The target is a bacterial DUF1858 domain-containing protein.

Target sequence: MDKTTVSGGQQILPEMTVLDVVSRYKATQVVFKHYDRQAGECICCQALFETLETVAEKYGLNLEKLMADLEAAAG

Starting nanobody sequence: DVQLVESGGGLVQPGGSLRLSCAASGFDDSTALMGWFRQAPGKEREFIGAIVLFMDATYYAVSEKGRFTISRDNSKNTLYLQMNSLRPEDTAVYYCAAQGGNGHSPDPEYWDYWGQGTLVTVSS

Predicted structure:
């Protein structure tokens, strides 16, 4: 297993809520803004207390890609 | 040492409007939410909505029908609740609250800081 690939660890977990993510990693809010177009509404406004898993299911998003984009923005 | 002080409550006729204010101080970077609750006589505290302090996002409880608007004056750290088309069932003590730390939720148990409340009475 490539330890370099895992050395930063997972900071974003699927059971975290939208609010958990943006409050802990404020730069991630731009990621949610990008996904708003696909969702058809403001995710942070409408799904603030929903988990990332629930958000992905609700809006038909790719959870793996969403989490990867959030991880990249979180640093 | 978060301090929250509500003002603007009072007696208003049905159909009227009222704006509540909440002056806040003592926030640190961990405080994420400010919001409004209300408690009618004999009832549990009811979540009205919240604003995320570090971004332009406002969340409203599903039970709200668009009569209430939450806004913030960033320069004064003041939260507002604009209430329109008021009805007798809106009579309650209105509380400003803030949620810091982890474990975010609309459930009152997750809100760490509370004002003393301001009474709104809607009556003809």
């Amino acid at each position: 297993m490539d330890k370099t690939t895992v050395s930063g660890g997972q900071q974003i977990l699927p059971e975290m809520t939208v609010l958990d993510v943006v409050s802990r990693y404020k730069a991630t809010q731009v990621v949610f803004k990008h996904y708003d177009r696909q969702a058809g509404e403001c995710i942070c406004c409408q799904a603030l207390f929903e988990t990332l898993e629930t958000v992905a299911e609700k809006y038909g998003l790719n959870l793996e890609k969403l989490m990867a984009d959030l991880e990249a923005a979180a640093g | 040492d978060v301090q929250l002080v509500e003002s603007g409550g009072g007696l208003v006729q049905p159909g009227g409007s009222l704006r509540l204010s909440c002056a806040a101080s003592g926030f640190d970077d961990s405080t994420a939410l400010m919001g409004w609750f209300r408690q009618a006589p004999g009832k549990e505290r009811e979540f009205i909505g919240a604003i995320v302090l570090f971004m332009d996002a406002t969340y409203y409880a599903v039970s709200e029908k668009g009569r209430f608007t939450i806004s913030r004056d960033n320069s004064k750290n003041t939260l507002y609740l604009q209430m329109n088309s008021l009805r007798p069932e809106d009579t309650a003590v209105y509380y400003c609250a803030a949620q810091g730390g982890n474990g975010h939720s609309p459930d009152p148990e997750y809100w760490d800081y509370w004002g003393q409340g301001t009474l709104v009475t809607v009556s003809s």

None of these binders has been made or assayed, and every structure and outcome described here is a computed prediction.

The first design carries Ala57Thr in the binder's CDR2 (numbering runs sequentially along each chain), and it ranks about level with the starting nanobody. Alanine rests against the target's Cys44, and threonine, with its added methyl and hydroxyl groups, reaches the neighboring Cys45 as well. The wider contact brings no evident benefit, so the starting nanobody remains the incumbent, the best design so far and the one on which the next swap is made.

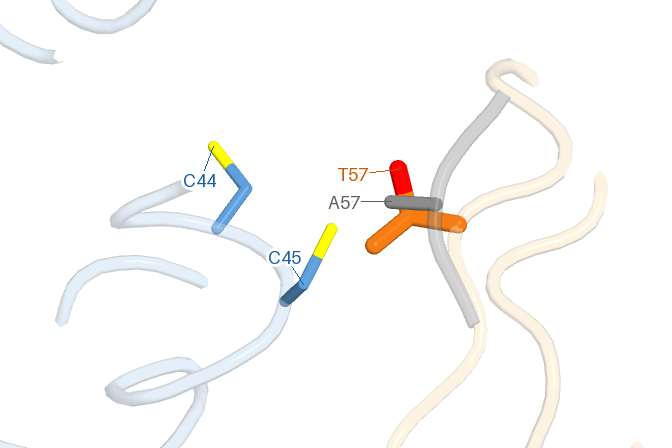
Ala57Thr beside target Cys44 and Cys45, with the old side chain in gray, the new one in orange and the target's residues in blue. Only one of the repeated predictions is pictured each time, with dashes for its possible hydrogen bonds; the text counts only contacts that most of the models share.

Tyr59Val, also in CDR2, comes out behind in the prediction. The tyrosine lies against both Leu48 and Phe49, two hydrophobic residues in a target loop, whereas the short, branched valine reaches only Leu48. The binder's Phe47 now meets target Phe49, but this apparently does not make up for losing a broad ring that covers both. Tyr59 stays.

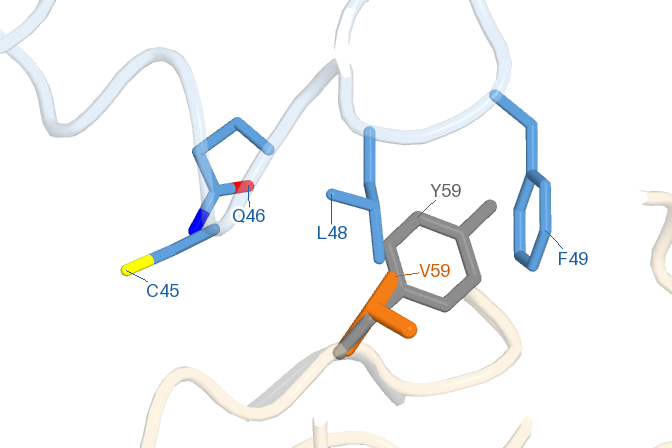
Tyr59Val with target Cys45, Gln46, Leu48 and Phe49.

A design with two CDR1 swaps, Asp29Ala/Leu33Tyr, ranks far lower than the incumbent and is set aside. Before the change, binder Asp29 has no consistent partner on the target, while Leu33 makes a nonpolar contact with target Leu19 and Phe49. Afterward the binder cannot be placed on the target with confidence. Crowding by the larger, more polar tyrosine is a plausible cause, although this design alone cannot separate the two swaps.

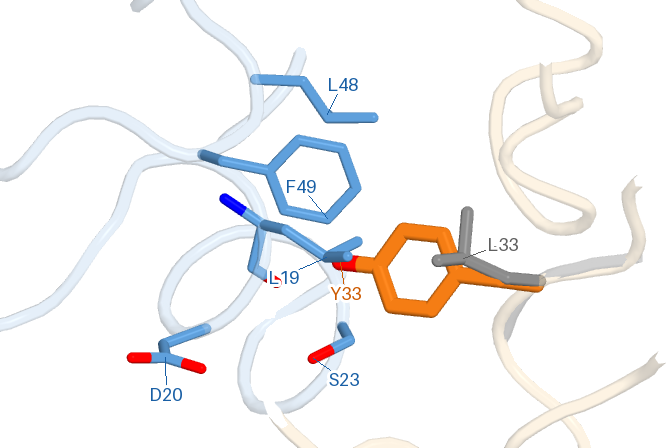
Leu33Tyr, with the variant laid onto the earlier design's pose, among target Leu19, Asp20, Ser23, Leu48 and Phe49.

Val52Phe/Pro106Trp, which alters CDR2 and CDR3 together, falls far behind in the prediction. In the incumbent, Val52 sits against target Leu19 and Leu48, and Pro106 against target Phe49. With large aromatics in both places, no reliable binding arrangement emerges. Either ring may be too bulky for a site occupied by a compact residue, and removing proline also frees the loop's backbone. The loss cannot be assigned to one swap, and neither is kept.

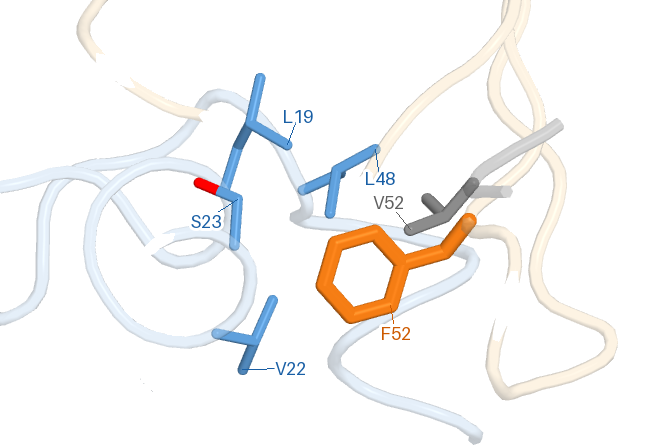
Val52Phe with target Leu19, Val22, Ser23 and Leu48.

With Ala57Ile, the ranking is essentially unchanged. Like threonine before it, isoleucine keeps the contact with target Cys44 and extends it to Cys45. A polar and a nonpolar branched side chain thus give the same result, which suggests that this position has spare room but that filling it earns little. The incumbent keeps its alanine.

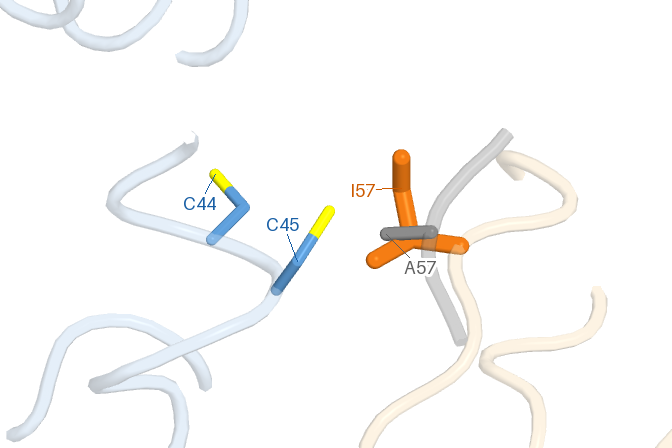
Ala57Ile next to target Cys44 and Cys45.

The CDR3 swap Ser105Tyr ranks far lower. Serine only grazes target Phe49, yet with tyrosine in its place the modelled complex becomes uncertain. So slight a contact hardly explains so large an effect; the serine may matter more to the shape of its own loop than to the target directly. It is retained.

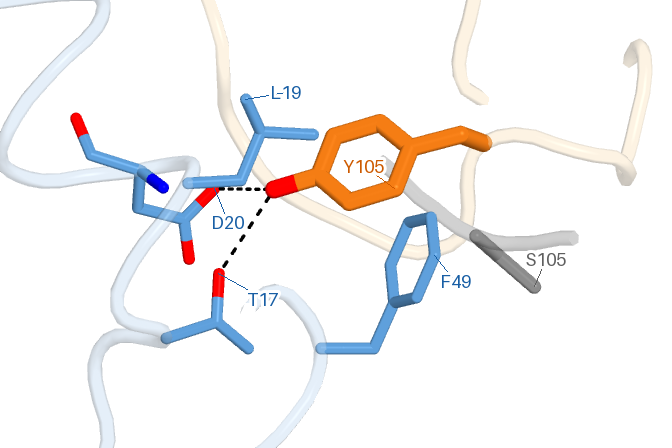
Ser105Tyr with target Thr17, Leu19, Asp20 and Phe49.

Leu33Phe comes out far behind the incumbent in the prediction. Leucine fits against target Leu19 and Phe49, but the phenylalanine design has no dependable position on the target and is dropped. Both side chains are hydrophobic, so the likely difficulty is shape: a rigid, flat ring may not fit where a smaller, branched chain does.

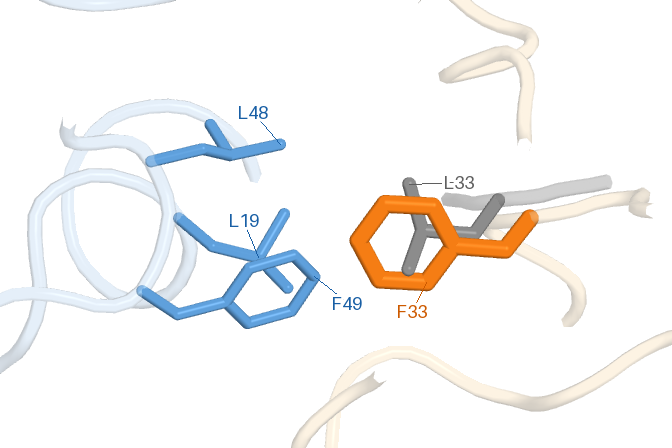
Leu33Phe with target Leu19, Leu48 and Phe49.

Made on its own, Leu33Tyr also ranks far lower. Again a defined contact with target Leu19 and Phe49 gives way to an uncertain complex. This swap is therefore enough to cause a loss like that of the earlier pair, without Asp29Ala. Because the ring fares badly with or without a hydroxyl, aromatic bulk is a better explanation than polarity, and Leu33 stays.

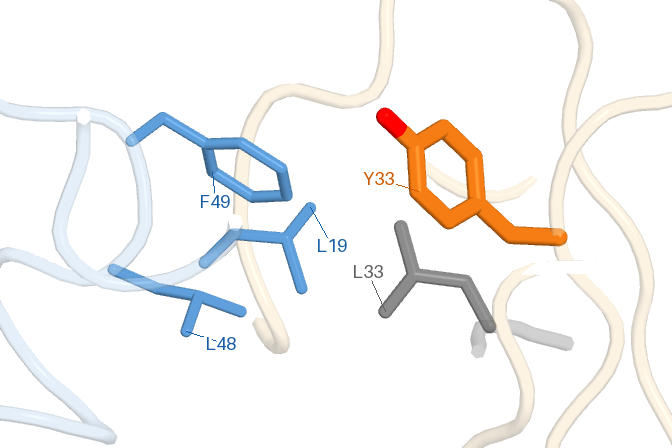
Leu33Tyr with target Leu19, Leu48 and Phe49.

His104Gln, in CDR3, comes out ahead in the prediction and gives a new incumbent. Histidine lies against target Leu19 and Phe49 and forms a hydrogen bond with Asp20. Glutamine gives up these interactions and only brushes target Thr17 and Phe49, while the backbone of binder Gly101 gains a hydrogen bond to target Ser23. One reading is that the more flexible side chain lets the loop settle more comfortably. A residue can touch the target less and still improve the design as a whole.

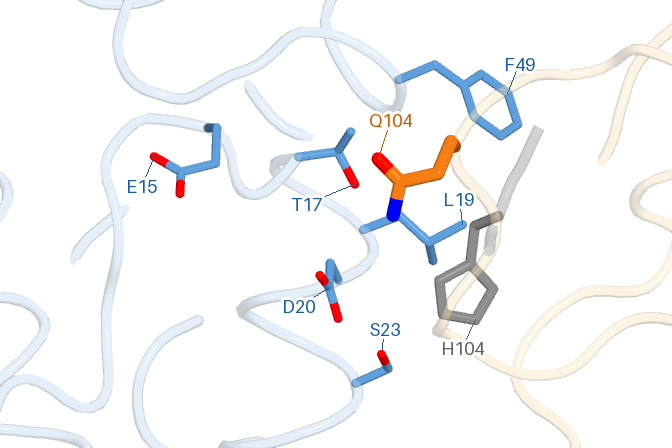
His104Gln with target Glu15, Thr17, Leu19, Asp20, Ser23 and Phe49.

On this background, Tyr59Ile ranks lower and is not adopted. The incumbent's tyrosine now touches target Gln46 as well as Leu48 and Phe49. Isoleucine holds on to the hydrophobic pair but trades Gln46 for Cys45, and the hydrogen bond from binder Gly101 to target Ser23 disappears. Simply reaching Leu48 and Phe49 seems insufficient, perhaps because a branched chain cannot cover them as a flat ring does.

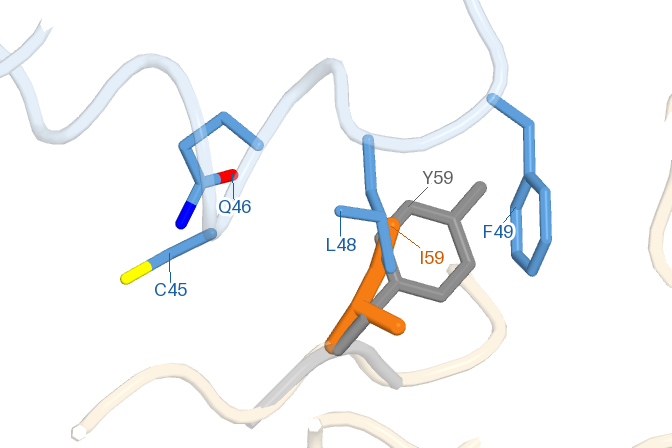
Tyr59Ile with target Cys45, Gln46, Leu48 and Phe49.

Thr31Ile/Thr58Val replaces a threonine in each of CDR1 and CDR2, and the design ranks higher. Position 31 has no persistent contact with the target before or after, and position 58 stays in glancing contact with target Cys45, so the contacts do not explain the gain. Both swaps remove a hydroxyl while preserving a branch close to the backbone, which might affect packing within the binder. Neither can be credited alone, and both join Gln104 in the incumbent.

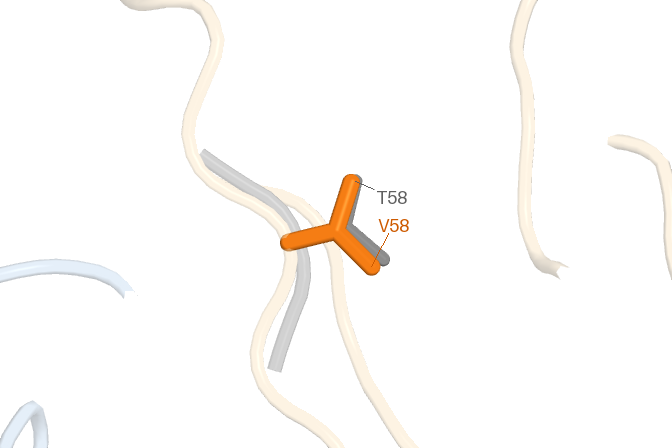
Thr58Val, with no target residue close enough to be drawn.

The CDR2 swap Phe54Gln puts the design far behind in the prediction. Phenylalanine lies across Val22, Ser23 and Lys26 on a target helix, where a ring can cover both the valine and the nonpolar stem of the lysine. With glutamine, the binder has no well-defined placement. A narrower, polar side chain probably cannot supply that hydrophobic surface, and Phe54 is kept.

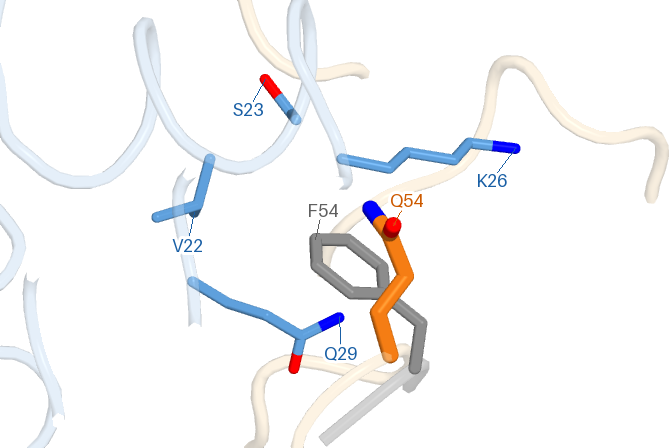
Phe54Gln with target Val22, Ser23, Lys26 and Gln29.

Tyr59Trp ranks far lower than the incumbent and is discarded. Tryptophan still meets target Leu48 and Phe49 but loses Gln46, a modest change in contacts for such a large drop. Aromatic character alone is evidently not enough here. The fused ring may sit awkwardly in a space suited to tyrosine, and it lacks the terminal hydroxyl.

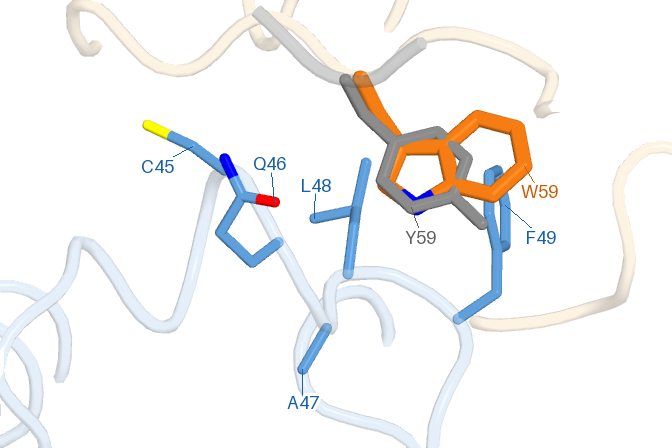
Tyr59Trp with target Cys45, Gln46, Ala47, Leu48 and Phe49.

With Tyr59Met, the design comes out behind in the prediction. Methionine follows the pattern of isoleucine, touching target Cys45, Leu48 and Phe49 but not Gln46. Branched, flexible and larger aromatic replacements all rank below tyrosine, which suggests that the site favors its particular combination of a single flat ring and a polar tip. The incumbent is unchanged.

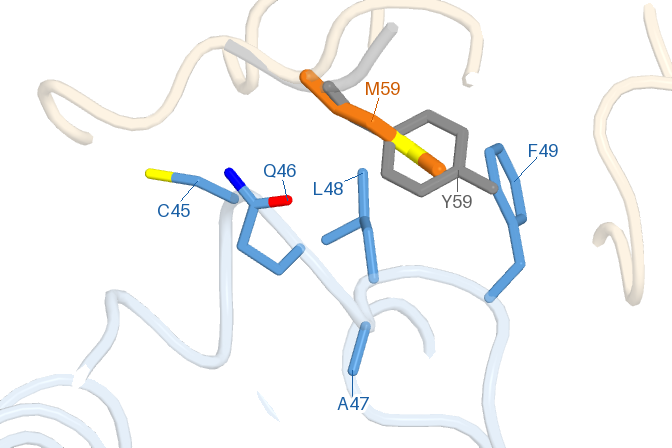
Tyr59Met with target Cys45, Gln46, Ala47, Leu48 and Phe49.

Gly100Val, in CDR3, ranks higher and is carried forward. Glycine and valine each make only a marginal contact with target Ser23, so no new interaction accounts for the improvement. Valine allows far fewer backbone conformations than glycine and may help hold the loop in a suitable shape, though this is an inference.

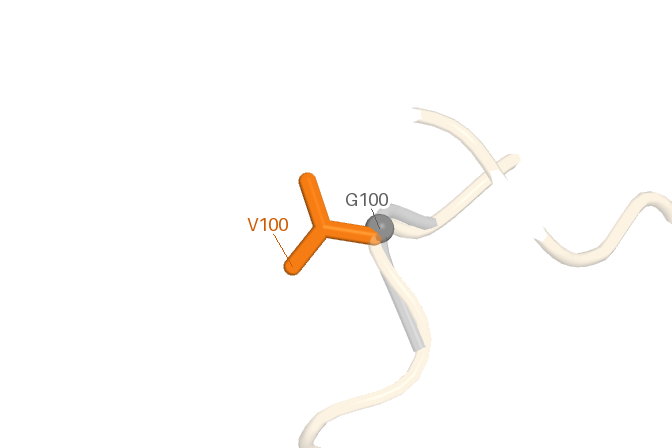
Gly100Val, with no target residue near enough to be shown.

Ser105Ala comes out far behind in the prediction and is not kept. Alanine skims target Phe49 just as serine does, and binder Leu33 even regains a contact with Phe49 that the incumbent no longer makes. The contacts leave the loss unexplained. Since both a small and a large replacement fare badly, size alone is an unlikely cause; the serine hydroxyl may support the conformation of CDR3.

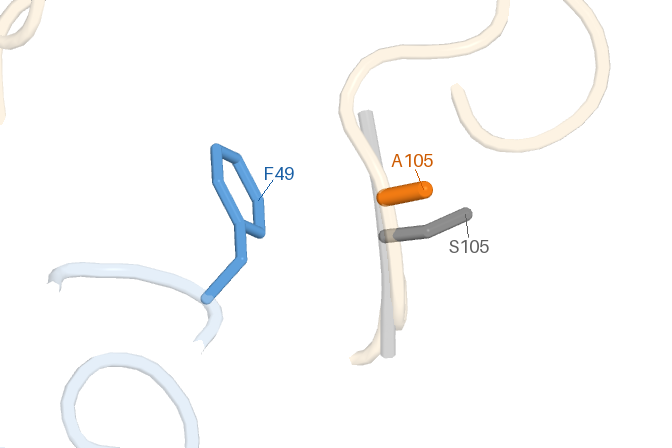
Ser105Ala beside target Phe49.

The best design overall carries Thr31Ile/Thr58Val/Gly100Val/His104Gln. It ranks far higher than the starting nanobody, and its interface is predicted with confidence.

Final sequence: DVQLVESGGGLVQPGGSLRLSCAASGFDDSIALMGWFRQAPGKEREFIGAIVLFMDAVYYAVSEKGRFTISRDNSKNTLYLQMNSLRPEDTAVYYCAAQVGNGQSPDPEYWDYWGQGTLVTVSS

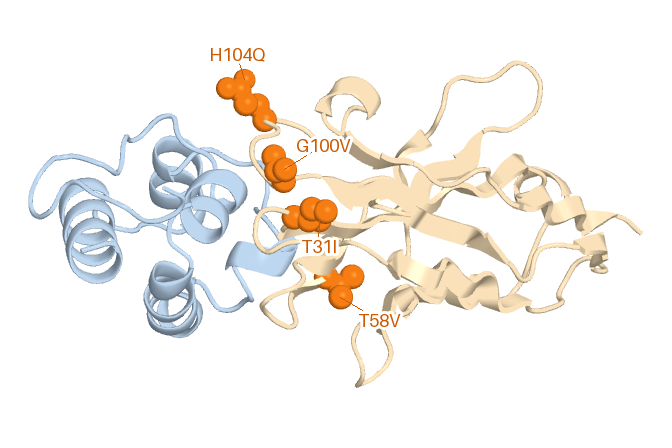
The whole final complex, with the target in pale blue, the binder in pale orange and the side chains that differ from the start as orange spheres.

Against this target, the predictions favor a closely fitted, largely hydrophobic binding surface. On the binder, Phe54 covers the helical target residues Val22, Ser23 and Lys26, and Tyr59 covers target Gln46, Leu48 and Phe49. Compact nonpolar residues complete the patch, with Leu33 on target Leu19, Val52 on target Leu48 and Pro106 on target Phe49. Binder Met55 meets target Gln29 and Cys44, Ala57 also rests on Cys44, and the backbone of binder Asp29 forms a hydrogen bond with target Lys26.

Among the side chains compared, the predictions prefer leucine at binder position 33, phenylalanine at 54, tyrosine at 59 and serine at 105, while 57 accepts alanine, threonine or isoleucine about equally. The predicted gains come from residues that end up touching the target lightly or not at all: glutamine at 104, valine at 100, and isoleucine at 31 together with valine at 58. The predictions argue against aromatic rings at 33, large aromatics at 52 and 106 together, a polar amide at 54, and aliphatic residues or tryptophan at 59. They also caution against treating Ser105 as expendable merely because its contact with the target is so slight.